# Sequence Edits in a Helical Minibinder Against a DUF1398 Domain-Containing Protein

The target was a DUF1398 domain-containing protein from Alphaproteobacteria.

Target sequence: MNEDFRLTAQNCMQAAHSGALSFPEIVGTLMQAGFEGYTVDFRCGEVTYYHSSGAIARFADALGEGKVAENFGVEEIRAAIAEAQALLPGYTYAGFCQKVRSAGCAAYHVSIVGRRAVYFGKTGECHVEYFPQQG

Starting binder, the first template: SSKEERLLSNIDFVLTENLEWIAKRSKVLREQLKKQGYSEKTVREIVSSFIKSKMDFTMKIVEKMIKQ

Here is the predicted structure of the unmutated complex.
């Protein structure tokens, strides 16, 4: 609603990049602050946060920007997600972005409302990852 | 009410997911510290402080949700 939602989104983005906050901590923070979700776009290098009031916060995301493969590889995207969830040694957000881009992911949207993340390719193909305990 | 049910569902998500993540991360942290040669007492102190800090963060989110 006001400037505070923008600061919240910026802090969440920075925490995701540095690893200071886990994914559940980020989602919980955004959820409490009234956010509906956010989209990471790898081709234009931007992250867009959507608030339930209709307000939007958009930031440059240089860590995300990069070449996106033409073909959509669902299994490679699933592997990158599983690696992040397992907290494997050497995991970084930048590395995750590189792997999914190399697998053909052009963007992904985290829907807090729908409790899922949707990964999209240039082909129009998508992969849905539900949050745990999706009822 | 459905508003109250949504609030409880959101609180449940935050508590459940953050606690699981804290547990997993604290285990990784403990193993890393032991490999670095820290004493058992020092490892316990560092891991306990980490858990307390993350638990406090989690509860602040829940408290803010309740106040809404």

Structures and binding effects alike were computed, each effect being inferred from a modelled complex rather than measured, so whether any candidate really binds is unknown.

## 1. F57L/Q68R

The first candidate changed two binder residues. Phe57, in helix 2, packed on target Leu21 and Glu25; Gln68, in the C-terminal loop, hydrogen-bonded through its side chain to the backbone of target Gln32. The pair was predicted to impair binding, and the template stayed as it was. Leu57 kept only Glu25, and Arg68 made no lasting contact. The loss of an aromatic surface and of a hydrogen bond may both have contributed.

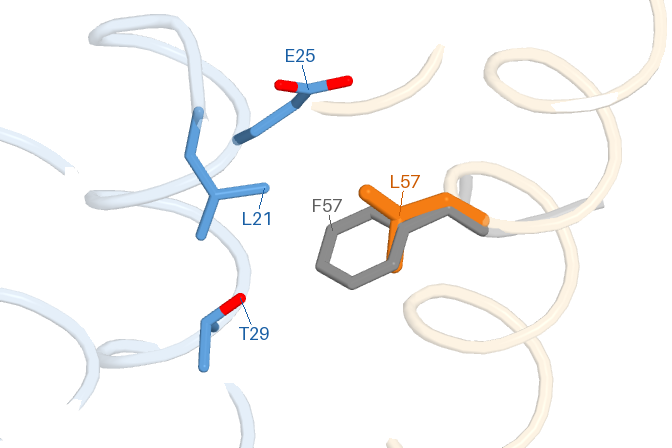
Close-up of F57L, with the old side chain in gray, the new one in orange and target residues Leu21, Glu25 and Thr29 in blue. Here and below, any dashes link polar atoms that lie close in one sampled model; the text follows the consensus of the predictions, so the two can differ.

## 2. F57I/K64P

Here Phe57 was edited again, together with Lys64, a helix 2 residue that packed on target Gln32. Predicted binding was about the same as the template's, which was retained. Ile57 still touched Leu21 and Glu25, and Pro64 still touched Gln32. Binder Asn18 gained a hydrogen bond to the backbone of target Pro24, while Gln68 lost its bond to Gln32. These small gains and losses probably offset one another.

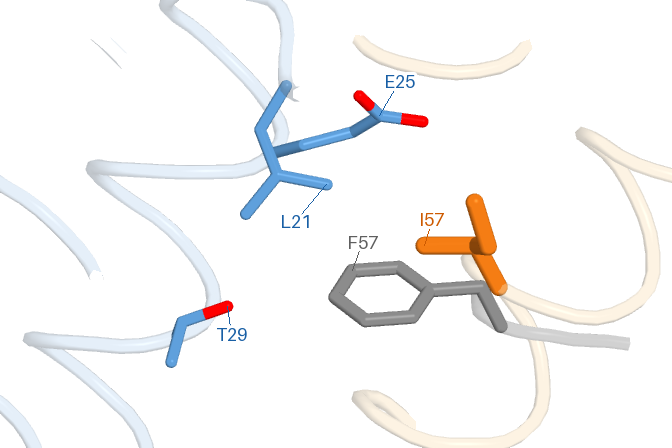
Close-up of F57I beside target residues Leu21, Glu25 and Thr29.

## 3. K64H

This candidate replaced Lys64 alone, testing its packing against target Gln32. The edit was predicted to impair binding and was not carried forward. His64 kept only a marginal contact with Gln32, even though Asn18 again gained a hydrogen bond to the backbone of Pro24. The shorter reach of histidine is a likely reason.

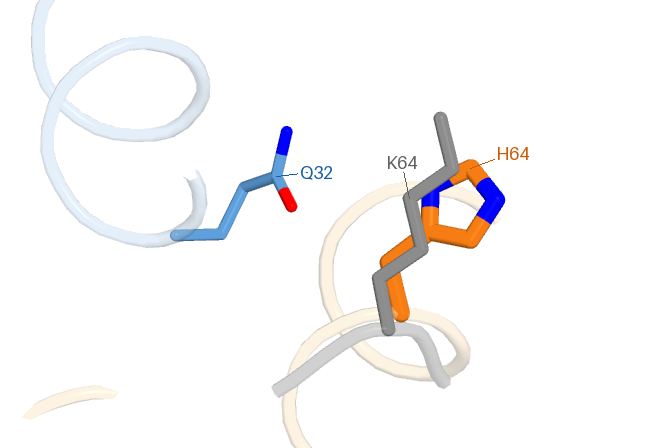
Close-up of K64H beside target residue Gln32.

## 4. S9V/R25Q

Both edits lay in helix 1. Ser9 hydrogen-bonded to target Arg115, and Arg25 packed on target Leu87. Together they were predicted to impair binding severely, so the template was kept. The model did not place this binder confidently, leaving no reliable new contacts to describe. The side chain of valine cannot hydrogen-bond to Arg115, which may have mattered, but the two effects cannot be separated.

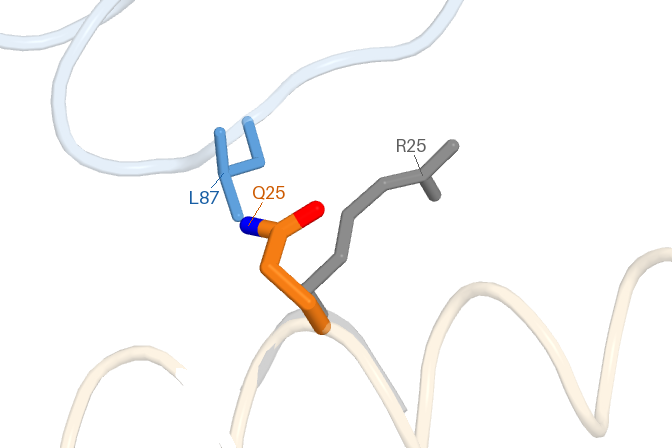
Close-up of R25Q, laid onto the pose of the earlier design, beside target residue Leu87.

## 5. F13I

Phe13, in helix 1, packed on target Val27, Met31 and Phe131, and was replaced by isoleucine. Binding was predicted to be impaired; Phe13 remained in the template. Ile13 packed on Arg115 instead, losing all three earlier contacts, and the hydrogen bond Asn18 gained to the backbone of Pro24 did not make up for this. Isoleucine, smaller and not aromatic, presumably filled this hydrophobic site less well.

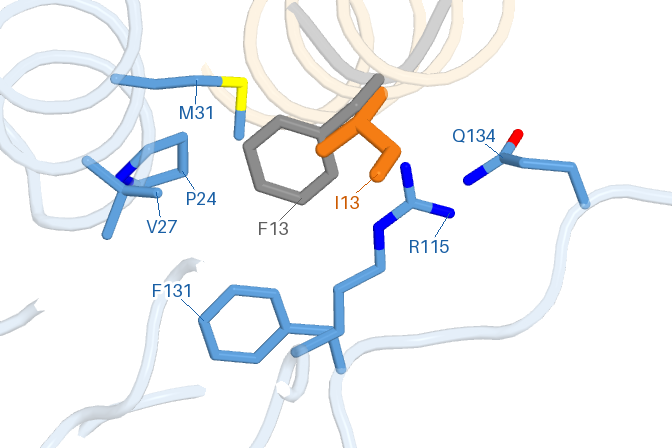
Close-up of F13I beside target residues Pro24, Val27, Met31, Arg115, Phe131 and Gln134.

## 6. M65A

Met65, in helix 2, packed on target Met31 and Gln32. Its replacement by alanine was predicted to impair binding severely, and the template did not change. The binder could no longer be positioned with confidence. Alanine removes most of the side chain, so the likely cause was lost hydrophobic contact.

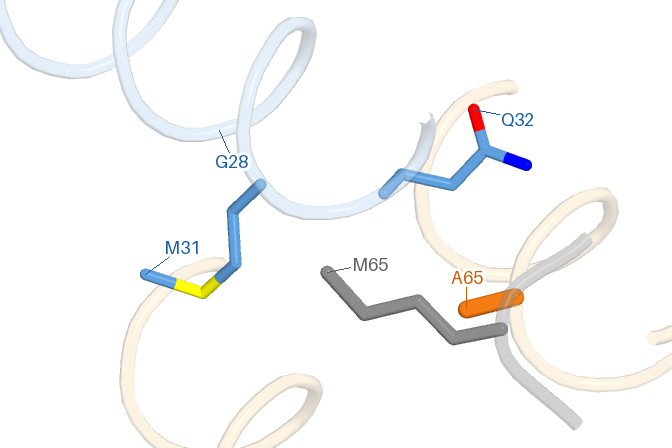
Close-up of M65A beside target residues Gly28, Met31 and Gln32.

## 7. N18Y/W21S

In helix 1, Asn18 packed on target Pro24 and Glu25 and hydrogen-bonded to the backbone of Glu25, while Trp21 packed on target Ser22, Pro24 and Leu87. Editing both was predicted to impair binding severely; neither edit was kept. No trustworthy arrangement of the complex emerged. Serine offers far less surface than tryptophan, a plausible contributor, though the share of N18Y is unknown.

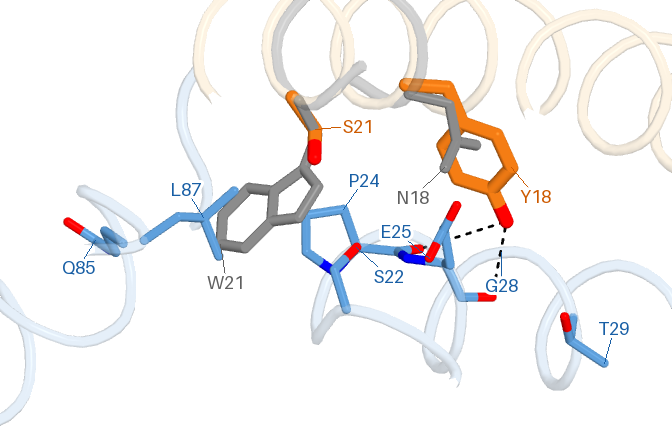
Close-up of N18Y and W21S beside target residues Ser22, Pro24, Glu25, Gly28, Thr29, Gln85 and Leu87.

## 8. N10I/N18D

Asn10, in helix 1, packed on target Met31 and hydrogen-bonded to Arg115. It was edited along with Asn18, which held Pro24 and Glu25 as before. A severe loss of binding was predicted, and the template stood. The modelled pose was too uncertain to yield contacts. Isoleucine cannot form the side-chain hydrogen bond to Arg115, and Asp18 would bring negative charge near target Glu25; either could have contributed.

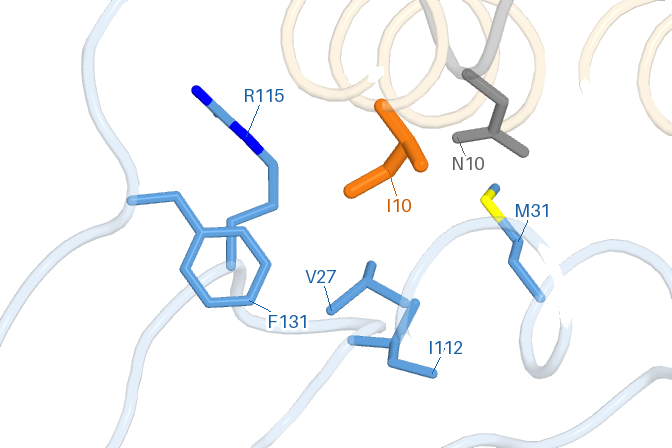
Close-up of N10I beside target residues Val27, Met31, Ile112, Arg115 and Phe131.

## 9. I61P/K64Y

Ile61 packed on target Gly28 and Lys64 on target Gln32, both from helix 2. The double edit was predicted to impair binding severely and was set aside. Confidence in the placement of the binder was lost. Proline tends to disrupt helices, so I61P is a reasonable suspect, but K64Y was not tested separately.

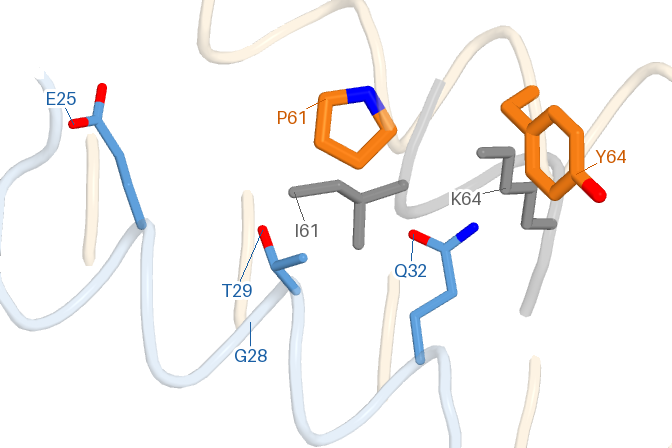
Close-up of I61P and K64Y beside target residues Glu25, Gly28, Thr29 and Gln32.

## 10. I61L

Ile61 was edited alone, its one target contact being Gly28. The change to leucine was predicted to improve binding, and I61L was carried into a new template. Leu61 packed on Gly28, Thr29 and Gln32, although Asn18 lost its packing on Pro24. The wider hydrophobic contact of leucine probably accounted for the gain.

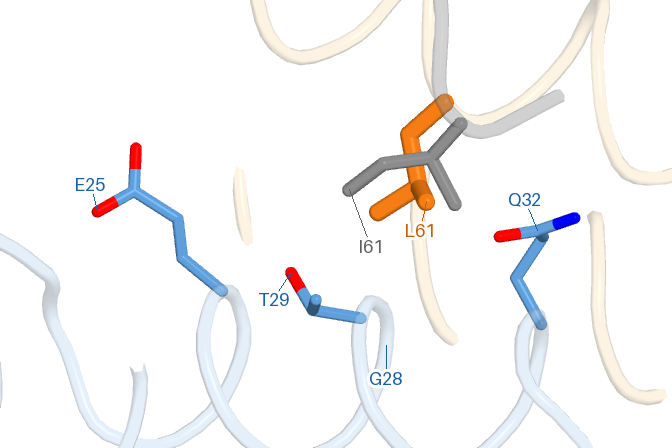
Close-up of I61L beside target residues Glu25, Gly28, Thr29 and Gln32.

## 11. F13H/M65N

In the new template, Phe13 packed on target Pro24, Val27, Met31, Phe131 and Gln134, and Met65 on Met31 and Gln32. Editing both was predicted to impair binding severely, leaving the template with Leu61 in place. The interface was not modelled confidently. Both replacements are more polar than the residues they displaced, which probably suited the hydrophobic neighbours poorly.

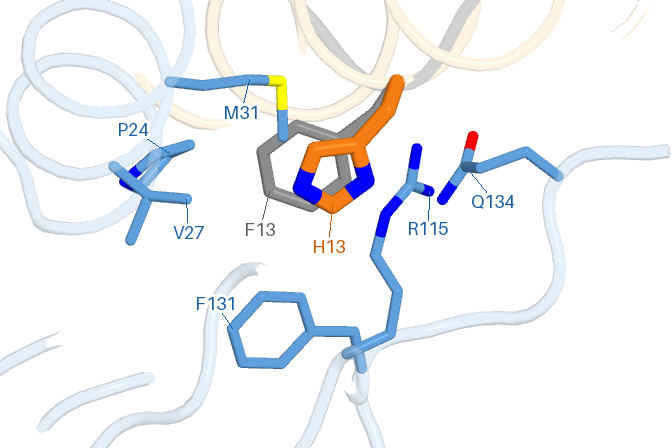
Close-up of F13H, laid onto the pose of the earlier design, beside target residues Pro24, Val27, Met31, Arg115, Phe131 and Gln134.

## 12. F13L/N18H

Phe13 had the same five target neighbours, while Asn18 packed on Glu25 and hydrogen-bonded to its backbone. This candidate, too, was predicted to bind far worse than the template, which was retained. No dependable contacts could be assigned to Leu13 or His18. Leucine is hydrophobic but lacks an aromatic ring, a possible weakness here; the contribution of N18H remained unresolved.

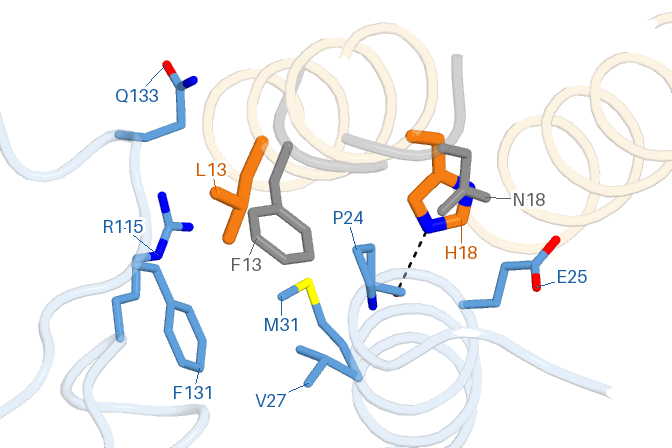
Close-up of F13L and N18H beside target residues Pro24, Glu25, Val27, Met31, Arg115, Phe131 and Gln133.

## 13. E17N/M65Y

Glu17, in helix 1, packed on target Pro24 and Pro132 and hydrogen-bonded to Gln134; Met65 packed on Met31 and Gln32. Severe impairment of binding was predicted for the pair, and the template was unaltered. The binder had no well-defined modelled position. The bulk of tyrosine may have fitted poorly where methionine had been, but no contacts were available to confirm this.

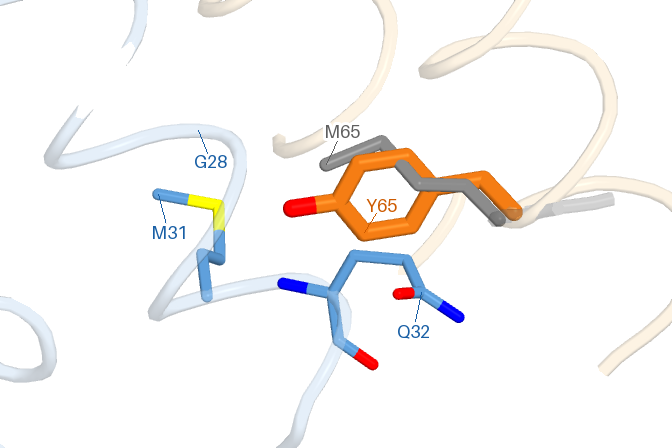
Close-up of M65Y beside target residues Gly28, Met31 and Gln32.

## 14. F13E/K64R

This candidate edited Phe13, with its five target neighbours, and Lys64, which packed on Gln32. Binding was predicted to be severely impaired, and both original residues were kept. The complex again lacked a confident pose. Placing a negative charge near Val27, Met31 and Phe131 was probably unfavourable, whereas K64R preserved the positive charge.

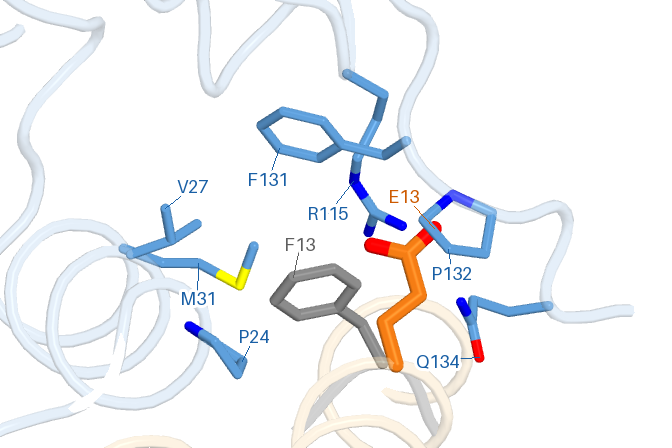
Close-up of F13E, laid onto the pose of the earlier design, beside target residues Pro24, Val27, Met31, Arg115, Phe131, Pro132 and Gln134.

## 15. L61Q

Leu61, introduced by the earlier edit, packed on target Gly28, Thr29 and Gln32 and was now replaced by glutamine. The edit was predicted to impair binding severely; Leu61 stayed. Gln61 still packed on Gly28 and gained hydrogen bonds to Thr29 and to the backbone of Glu25. The added bonds did not compensate, perhaps because a polar side chain had replaced a hydrophobic one.

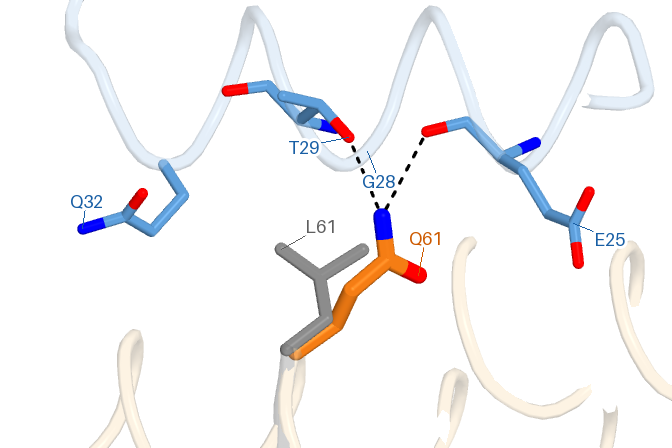
Close-up of L61Q beside target residues Glu25, Gly28, Thr29 and Gln32.

## 16. N18F

Asn18 was edited alone, removing a side chain that packed on target Glu25 and hydrogen-bonded to its backbone. Predicted binding was impaired, and Asn18 remained in the template. Phe18 packed on Pro24 and Glu25, but Phe13 lost its contact with Pro24. Phenylalanine cannot replace the side-chain hydrogen bond, the likeliest reason for the loss.

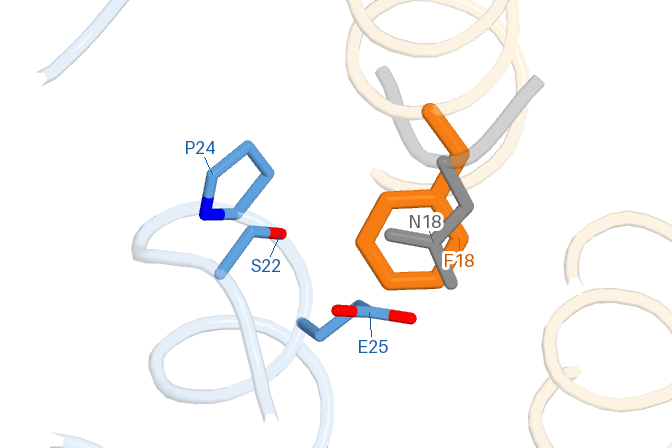
Close-up of N18F beside target residues Ser22, Pro24 and Glu25.

## 17. F13Y/E17L

Two neighbours on helix 1 were edited: Phe13, with its five target contacts, and Glu17, which touched Pro24 and Pro132 and hydrogen-bonded to Gln134. The pair was predicted to impair binding and was not adopted. Tyr13 gained Arg115 but lost Pro24 and Val27; Leu17 kept only Pro132. Asn18 regained Pro24, while Lys24 lost its hydrogen bond to the backbone of Gln85. Reduced contact at both edited positions may explain the result.

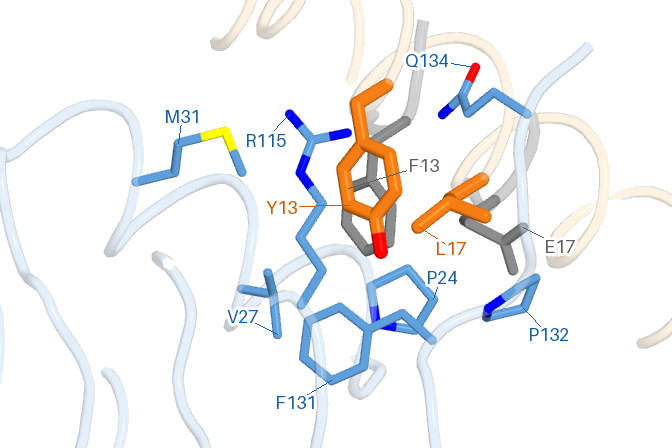
Close-up of F13Y and E17L beside target residues Pro24, Val27, Met31, Arg115, Phe131, Pro132 and Gln134.

## 18. E17Y/W21Y

Glu17 made the contacts just described, and Trp21 packed on target Ser22, Pro24 and Leu87. With both changed to tyrosine, binding was predicted to improve, and the two edits entered the template. Tyr17 packed on Phe23, Pro24, Phe131 and Pro132, and Tyr21 kept all three contacts of Trp21. The backbone of Ser9 gained a hydrogen bond to Arg115, and Asn18 gained packing on, and a bond to the backbone of, Pro24. Aromatic contact by Tyr17 probably helped, although the edits were not separated.

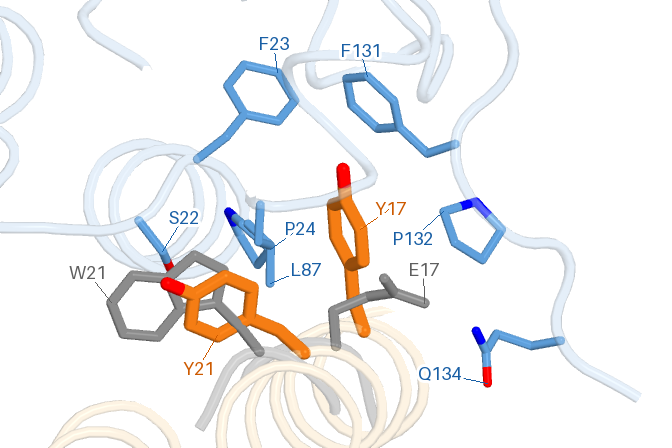
Close-up of E17Y and W21Y beside target residues Ser22, Phe23, Pro24, Leu87, Phe131, Pro132 and Gln134.

## Overall best design

The last candidate was the overall best. It carried I61L, E17Y and W21Y, and was predicted to bind far better than the starting design.

Final binder: SSKEERLLSNIDFVLTYNLEYIAKRSKVLREQLKKQGYSEKTVREIVSSFIKSKMDFTMKLVEKMIKQ

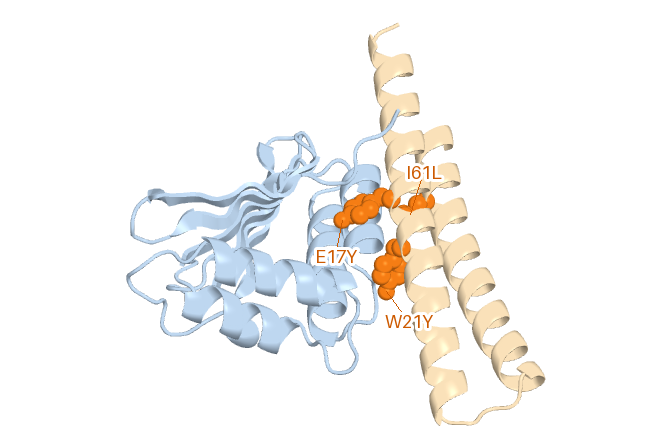
The whole final complex, with the target in pale blue, the binder in pale orange and the side chains that differ from the start as orange spheres.

## What this target wants from a binder

The predictions favored a hydrophobic core contributed by both binder helices. At position 13, phenylalanine suited target Val27, Met31 and Phe131: isoleucine alone was worse, and tyrosine, leucine, histidine and glutamate all appeared in losing pairs. At position 61, leucine was favored over isoleucine, while glutamine was strongly disfavored. Methionine was favored at 65, where alanine alone was severely damaging.

Along the edge formed by target Phe23, Pro24, Phe131 and Pro132, tyrosine at 17 was favored, though it was tested only together with W21Y. Position 21 appeared to want a large aromatic residue, since tyrosine kept the contacts of tryptophan; serine occurred only in a failed pair.

Polar side chains were favored at particular points. Asn18 reached the backbone of Glu25, and no replacement there did better. Ser9 and Asn10 bonded to Arg115, but were edited only in pairs. Lys54, never edited, formed a salt bridge with Glu25. Lysine at 64 was favored over histidine, while proline was tolerated alongside F57I. Phe57 may be more flexible, as isoleucine kept its contacts.

The predictions therefore advise against shrinking or adding polarity to the side chains at 13, 61 and 65, and against giving up the side-chain hydrogen bond of Asn18 for extra bulk.